# Reading a nanobody interface on an X8 domain

The binder covers a surface of short helices and connecting loops, where nonpolar side chains lie among polar and charged ones. This target is an X8 domain-containing protein from Artemisia annua, and the binder is a 123-residue nanobody. Every structure and outcome here is a computed prediction, with no binding measurements behind it.

Target: MIIEQDKRWCVSRSQTPASKLQQVLDNVCARLDCKEILPGGSCYAPNNYINHGSYAIDLDYRVNNVCDASYATITNKDPSFETCVYP

Starting nanobody: QVQLQESGGGLVQAGGSLRLSCAASGQTLSRYYTGWFRQAPGKEREFVALIYASGTNTYYADSVQGRFTISRDNAETTVYLQMNSLKPEDTAVYYCAALRWVTDSGGALKIYWGQGTQVTVSS

Predicted complex (target, then binder):
Amino acid sequence: MIIEQDKRWCVSRSQTPASKLQQVLDNVCARLDCKEILPGGSCYAPNNYINHGSYAIDLDYRVNNVCDASYATITNKDPSFETCVYP
Amino acid sequence: QVQLQESGGGLVQAGGSLRLSCAASGQTLSRYYTGWFRQAPGKEREFVALIYASGTNTYYADSVQGRFTISRDNAETTVYLQMNSLKPEDTAVYYCAALRWVTDSGGALKIYWGQGTQVTVSS
């Protein structure tokens, strides 16, 4: 069966404050596998809250279909870059 | 600020076992990833193992998977690395590390390092 897929991601809004992204990271990474944003992971660099926070948001979106519009937004543009592949 | 002290390093024959300990002082390791990195002479420090939360989220480098086991005590003050089937290429200084996202540096993952303990595996 061939299914045309219009894949979407959930990523941080540009204005989301670092304190909110820390809360997201703490919550998501306590429940889900965040190895890719830890040292040695393909999404670790750059080491900043926008990169790591957006990855964690998208991970929760992929696993649990959660995308909270108060700090995140849905995109159909693949946010992956270099070695970092968003789920 | 968490402070980390490693112990348990030493000389061991290939195929042998060794257990490293890392004691936290000043505070518990709750809300930290904690674990081990290692650095051989002339090489960059590399990830070995990390543990988080109630000890169910564990991560290992491919080179040690199946041979090393990371654990943490119930009080969250000590992290252990059980190293089995040791090989000469495991020879390195092993550093305990604690990792946490912090907001005071623009929201980055910060790493707190121990002083290191030498592990030497003879052939």

Residues are numbered sequentially along each chain, without an antibody numbering scheme. Swaps are always in the binder, and the residues they touch belong to the target. Each variant is built from and compared with the parent, the best design so far.

## R31N + T103R + A108P

Binder Arg31 in CDR1 has no lasting contact. In CDR3, Thr103 rests against target Ser19 and Gln22, and Ala108 against Asn47. How do these swaps fare?

Result: The variant ranks far worse. Arg103 hydrogen-bonds to Gln22 but leaves Ser19, while binder Tyr33 and Tyr59 lose target Leu38. The bulky arginine or rigid proline may shift the binder.

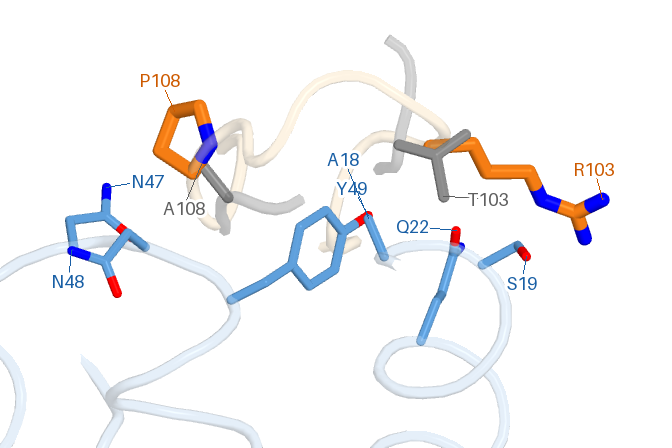
T103R and A108P near target Ser19, Gln22 and Asn47, with old side chains gray, new ones orange and target residues blue. Dashes in these pictures mark polar contacts in a single prediction; the description keeps to bonds found in a majority of the models.

## Y59E + W101P + L109I

Binder Tyr59 in CDR2 touches Lys35 and Leu38. In CDR3, Trp101 lies against Leu25, Cys29, Ile37 and Leu38 and hydrogen-bonds to Gln22 and His52, while Leu109 meets Leu38, Pro39, Tyr44 and Asn47. What follows from replacing them?

Result: Predicted binding is greatly reduced, and no reliable docking emerges. The swaps probably remove too much nonpolar contact at once.

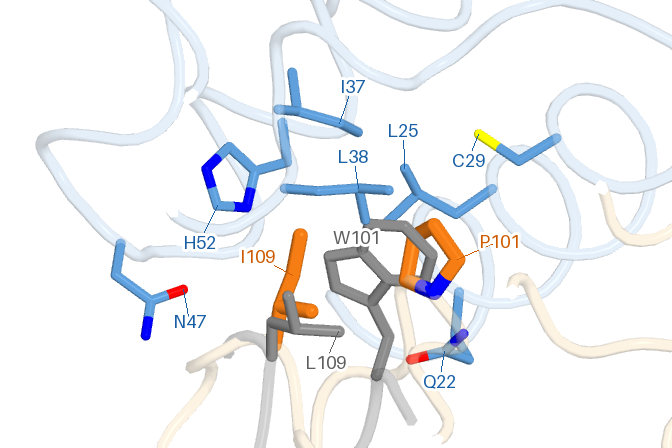
W101P and L109I near target Leu25, Leu38 and Asn47.

## W101F

Binder Trp101 covers the patch around Leu25 and hydrogen-bonds to His52. What does phenylalanine do there?

Result: It ranks far worse, leaving the binder's position uncertain. The smaller ring cannot make tryptophan's side-chain hydrogen bond, which this parent may depend on.

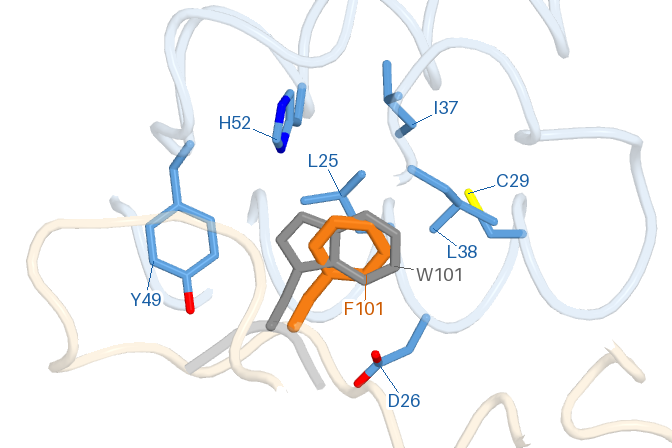
W101F near target Leu25, Cys29 and His52.

## Y52W

Binder Tyr52 in CDR2 leans on Ala30. How does a larger ring compare?

Result: Predicted binding is reduced. Trp52 leaves Ala30 and only grazes Cys29 and Leu32 through Cys34, suggesting a poor fit.

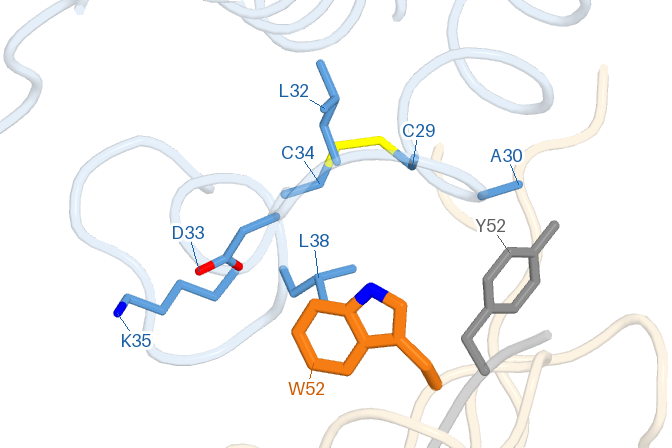
Y52W near target Ala30, Leu32 and Asp33.

## L99I + V102Y + L109D

In the binder's CDR3, Leu99 touches Pro39, Val102 skims Gln22, and Leu109 sits against Leu38, Pro39 and Tyr44. What is the combined effect?

Result: The swaps are predicted to destabilize the complex severely, and the model cannot place the binder reliably. A charged aspartate on nonpolar surface is a plausible cause.

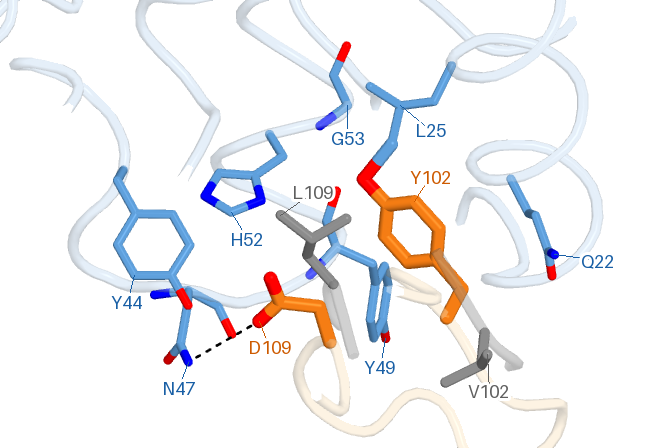
L109D and V102Y near target Gln22, Tyr44 and Asn47.

## N57R

Binder Asn57 in CDR2 hydrogen-bonds to the Cys29 backbone. How does a long, positive side chain fare?

Result: Predicted binding is improved, and N57R is carried forward. Arg57 bonds to the target's Arg31 backbone and lies along Leu32 and Asp33, where its charge probably suits the aspartate. Binder Ala108 also gains a backbone hydrogen bond with Asn47.

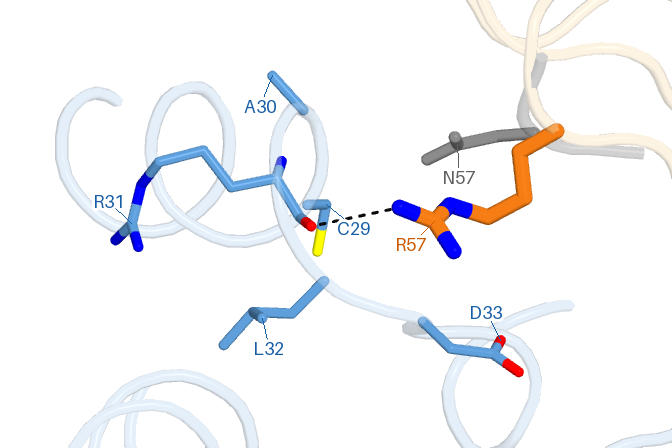
N57R near target Arg31, Leu32 and Asp33.

## T58S + W101F + T103S

Binder Thr58 in CDR2 makes no lasting contact. Trp101 meets Gln22, Leu25, Cys29, Ile37 and His52, and Thr103 now touches Ala18, Gln22 and Tyr49. What happens with smaller side chains?

Result: This variant ranks worse. Ser103 adds hydrogen bonds to Gln22, but Phe101 keeps only Leu25 and Cys29, a loss that may outweigh the gain.

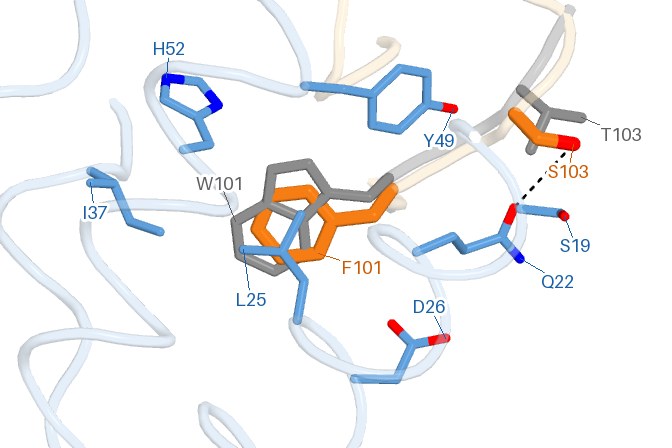
W101F and T103S near target Gln22, Leu25 and His52.

## R57V + Y59V + L109Q

Binder Arg57 contacts Arg31 through Asp33, Tyr59 touches Asp33, Lys35 and Leu38, and Leu109 covers Leu38, Pro39 and Tyr44. Where does this variant land?

Result: It ranks far worse, with no dependable binding arrangement. Shortening the CDR2 side chains while making position 109 polar probably weakens separate parts of the interface together.

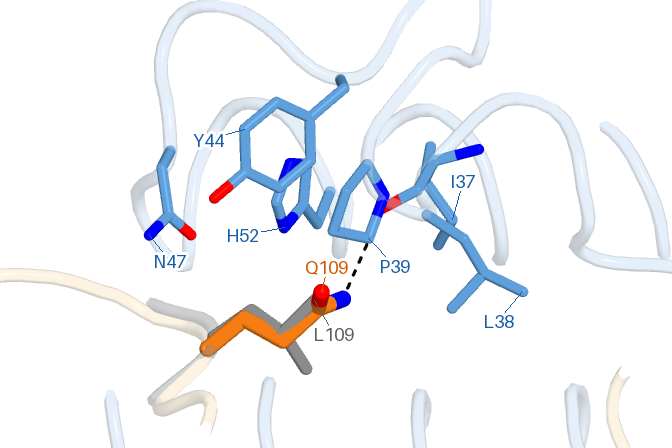
L109Q near target Leu38, Pro39 and Tyr44.

## Y59F + D104Y + L109S

Binder Tyr59 hydrogen-bonds to Asp33, Asp104 in CDR3 brushes Tyr49, and Leu109 rests on Leu38, Pro39 and Tyr44. How does predicted binding respond?

Result: It is greatly reduced, and the docking is too uncertain to read. Losing the tyrosine hydroxyl and leucine's bulk could both contribute.

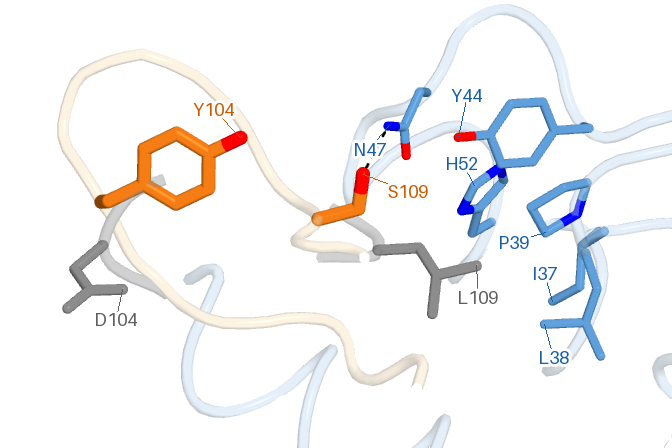
L109S and D104Y, with target Pro39, Tyr44 and Asn47.

## R31K + T103L + A108T

Binder Arg31 grazes Asp26, Thr103 touches Ala18, Gln22 and Tyr49, and Ala108 meets Asn47 through Tyr49. What do these swaps do?

Result: They are predicted to destabilize the complex greatly. Leu103 keeps the old contacts and adds Ser19, but Thr108 loses Tyr49 and the backbone bond with Asn47. Its branched side chain may disturb the loop's fit.

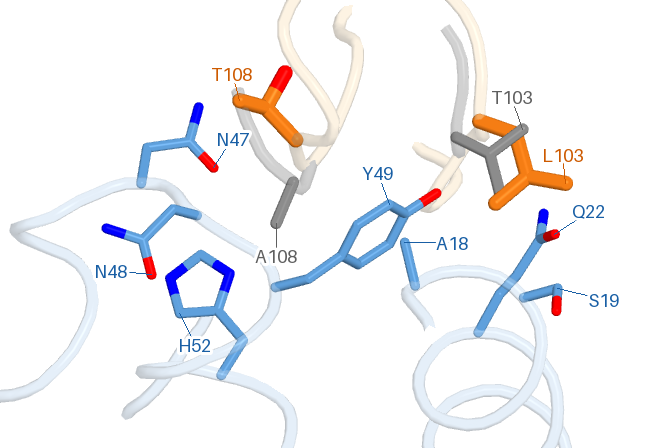
T103L and A108T near target Gln22, Asn47 and Tyr49.

## W101F + T103S + G107D

Binder Trp101 covers Leu25, Cys29 and Ile37, Thr103 sits by Gln22, and Gly107 in CDR3 only skims Asn47. How does this combination compare?

Result: It ranks better and becomes the parent. Phe101 lacks the His52 bond but keeps the nonpolar contacts, Ser103 hydrogen-bonds to Gln22, and Asp107 touches Asn47 while its backbone bonds to Tyr49. Binder framework residue Phe47 gains Pro39 and Gly40. Since W101F and T103S ranked worse alongside T58S, Asp107 may make the difference, though it is never tested alone.

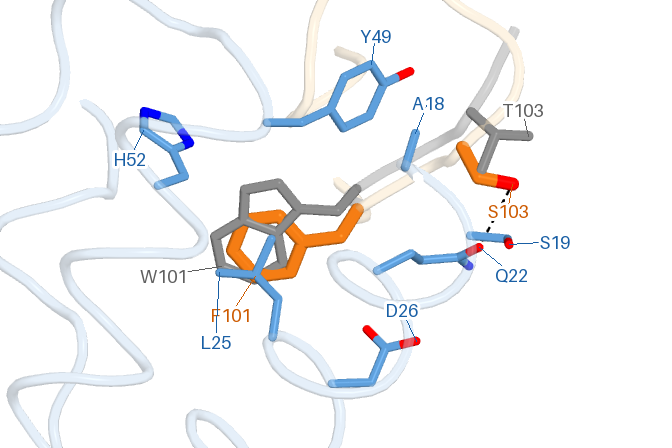
W101F and T103S near target Ser19, Gln22 and Leu25.

## R100K

Binder Arg100 in CDR3 has no persistent contact. What does lysine do there?

Result: Predicted binding is essentially unchanged, so the parent stays. Lys100 also stays off the target and preserves the charge, which likely explains the tie.

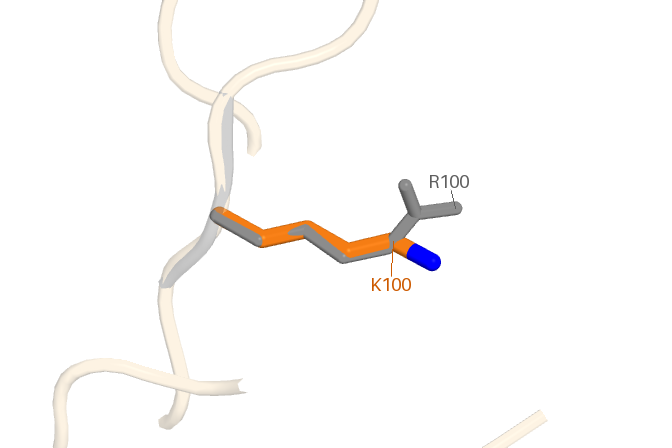
R100K, with no target residue close enough to be drawn.

## A53P + T58S + Y59H

In the binder's CDR2, Ala53 and Thr58 make no lasting contacts. Tyr59 now touches Lys35 and Leu38 and bonds to the Pro39 backbone. What is the outcome?

Result: The swaps are predicted to stabilize the complex, and all are kept. His59 hydrogen-bonds to Asp33 and retains Lys35, while Pro53 and Ser58 remain off the target. Histidine may suit this charged spot and proline may stiffen the loop, but their effects cannot be separated.

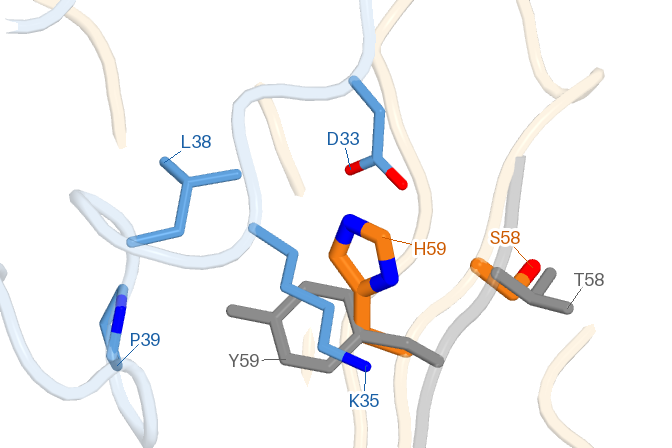
Y59H and T58S near target Asp33 and Lys35.

## L109S

Binder Leu109 lies against Pro39 and Tyr44, its backbone bonded to Asn47. What does serine alone do?

Result: The variant ranks far worse. Ser109 loses Pro39 and Tyr44 and merely brushes Asn47, and binder Phe101 loses its Gln22 bond. Leucine appears to anchor CDR3, consistent with the poor showing of earlier variants that replace it.

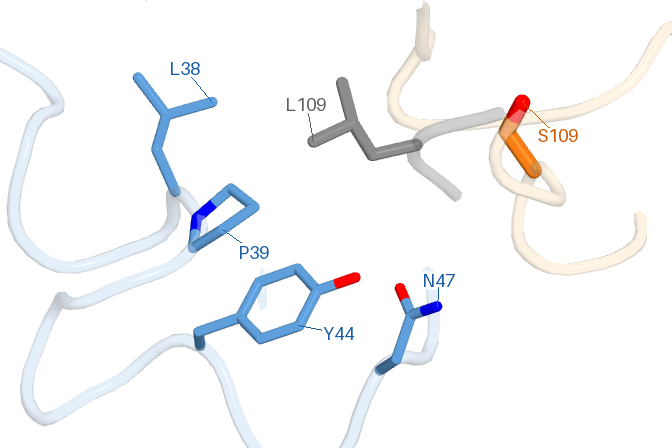
L109S near target Pro39, Tyr44 and Asn47.

## L99Y + S103G + L109T

Binder Leu99 touches Pro39, Ser103 meets Ala18, Ser19, Gln22 and Tyr49, and Leu109 covers Pro39 and Tyr44. How does this set fare?

Result: Predicted binding is sharply reduced. Tyr99 adds Leu38, but Gly103 only grazes Tyr49 and Thr109 only grazes Asn47. CDR3 probably loses more support than the new ring supplies.

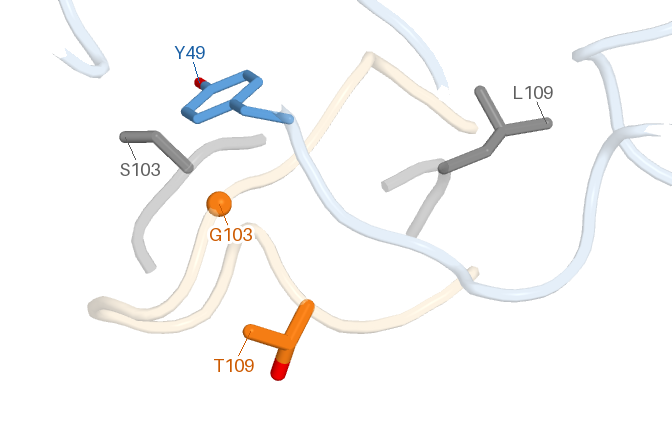
S103G and L109T with target Tyr49, the old binder overlaid on the new pose.

## R57L + S103T + D107Q

Binder Arg57 now forms a salt bridge with Asp33, Ser103 hydrogen-bonds to Gln22 and Tyr49, and Asp107 touches Asn47 and bonds to Tyr49. What changes?

Result: This variant ranks worse. The new residues still touch the target, but the salt bridge and those hydrogen bonds disappear, which likely accounts for the drop.

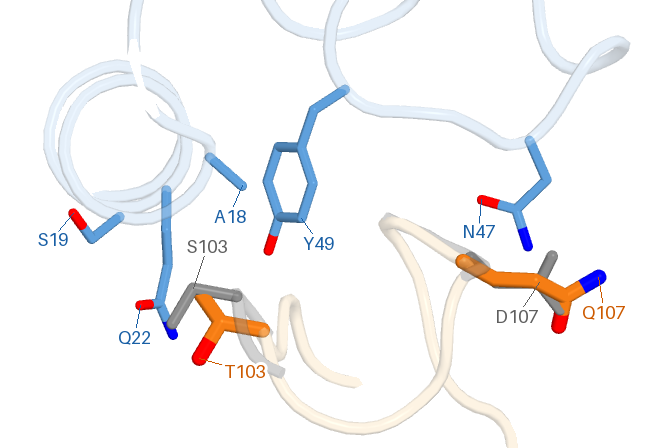
S103T and D107Q near target Gln22, Asn47 and Tyr49.

## Y33W + L99Y + A108V

Binder Tyr33 in CDR1 touches Leu38, Leu99 touches Pro39, and Ala108 bonds to Asn47 and nestles against Asn48, Tyr49 and His52. What do larger side chains bring?

Result: Predicted binding is greatly reduced. Trp33 adds Cys29, Tyr99 adds Leu38, and Val108 keeps most contacts. However, binder Phe47 loses Pro39 and Gly40, and Tyr52 loses a bond to the Lys35 backbone. Crowding is possible, but the contacts give no clear explanation.

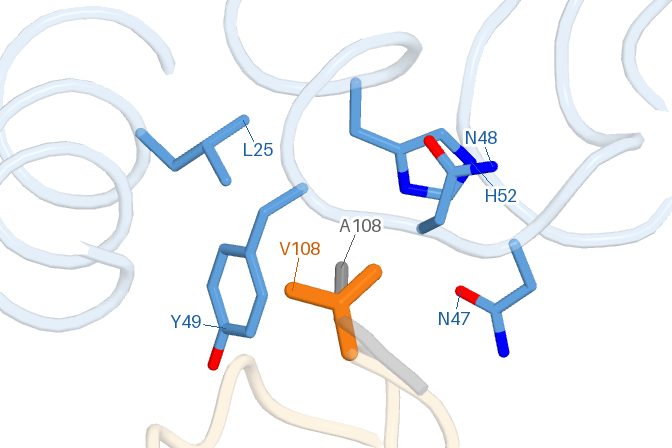
A108V near target Asn47, Tyr49 and His52.

## The best design

The best design carries A53P + N57R + T58S + Y59H + W101F + T103S + G107D. It ranks far better than the start, with a confidently predicted interface.

Its sequence: QVQLQESGGGLVQAGGSLRLSCAASGQTLSRYYTGWFRQAPGKEREFVALIYPSGTRSHYADSVQGRFTISRDNAETTVYLQMNSLKPEDTAVYYCAALRFVSDSGDALKIYWGQGTQVTVSS

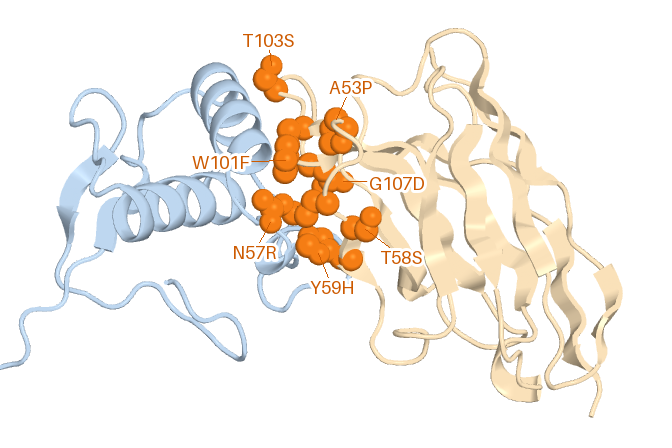
The final complex, with the target pale blue, the binder pale orange and side chains that differ from the start as orange spheres.

## What this target wants from a binder

The predictions favor nonpolar cover for the target's Leu38, Pro39 and Tyr44, shared among binder Tyr33, Phe37, Phe47, Tyr52, Leu99 and Leu109. Leucine at 109 has the clearest support, since every variant replacing it ranks far worse.

Target Leu25 and Cys29 suit an aromatic ring at binder position 101. Phenylalanine comes out ahead there only in the presence of Arg57, Ser103 and Asp107.

Around these patches, the predictions favor polar partners. Binder Arg57 and His59 engage target Asp33, Tyr52 bonds to the nearby backbone, and Ser103 bonds to Gln22. The backbone of binder Asp107, Ala108 and Leu109 holds target Asn47 and Tyr49.

They disfavor small or polar residues at binder position 109, tryptophan at 52 and W101F alone in the starting design. Losing the charge at 57 or enlarging Ala108 also looks unfavorable, although those swaps appear only in combination with others.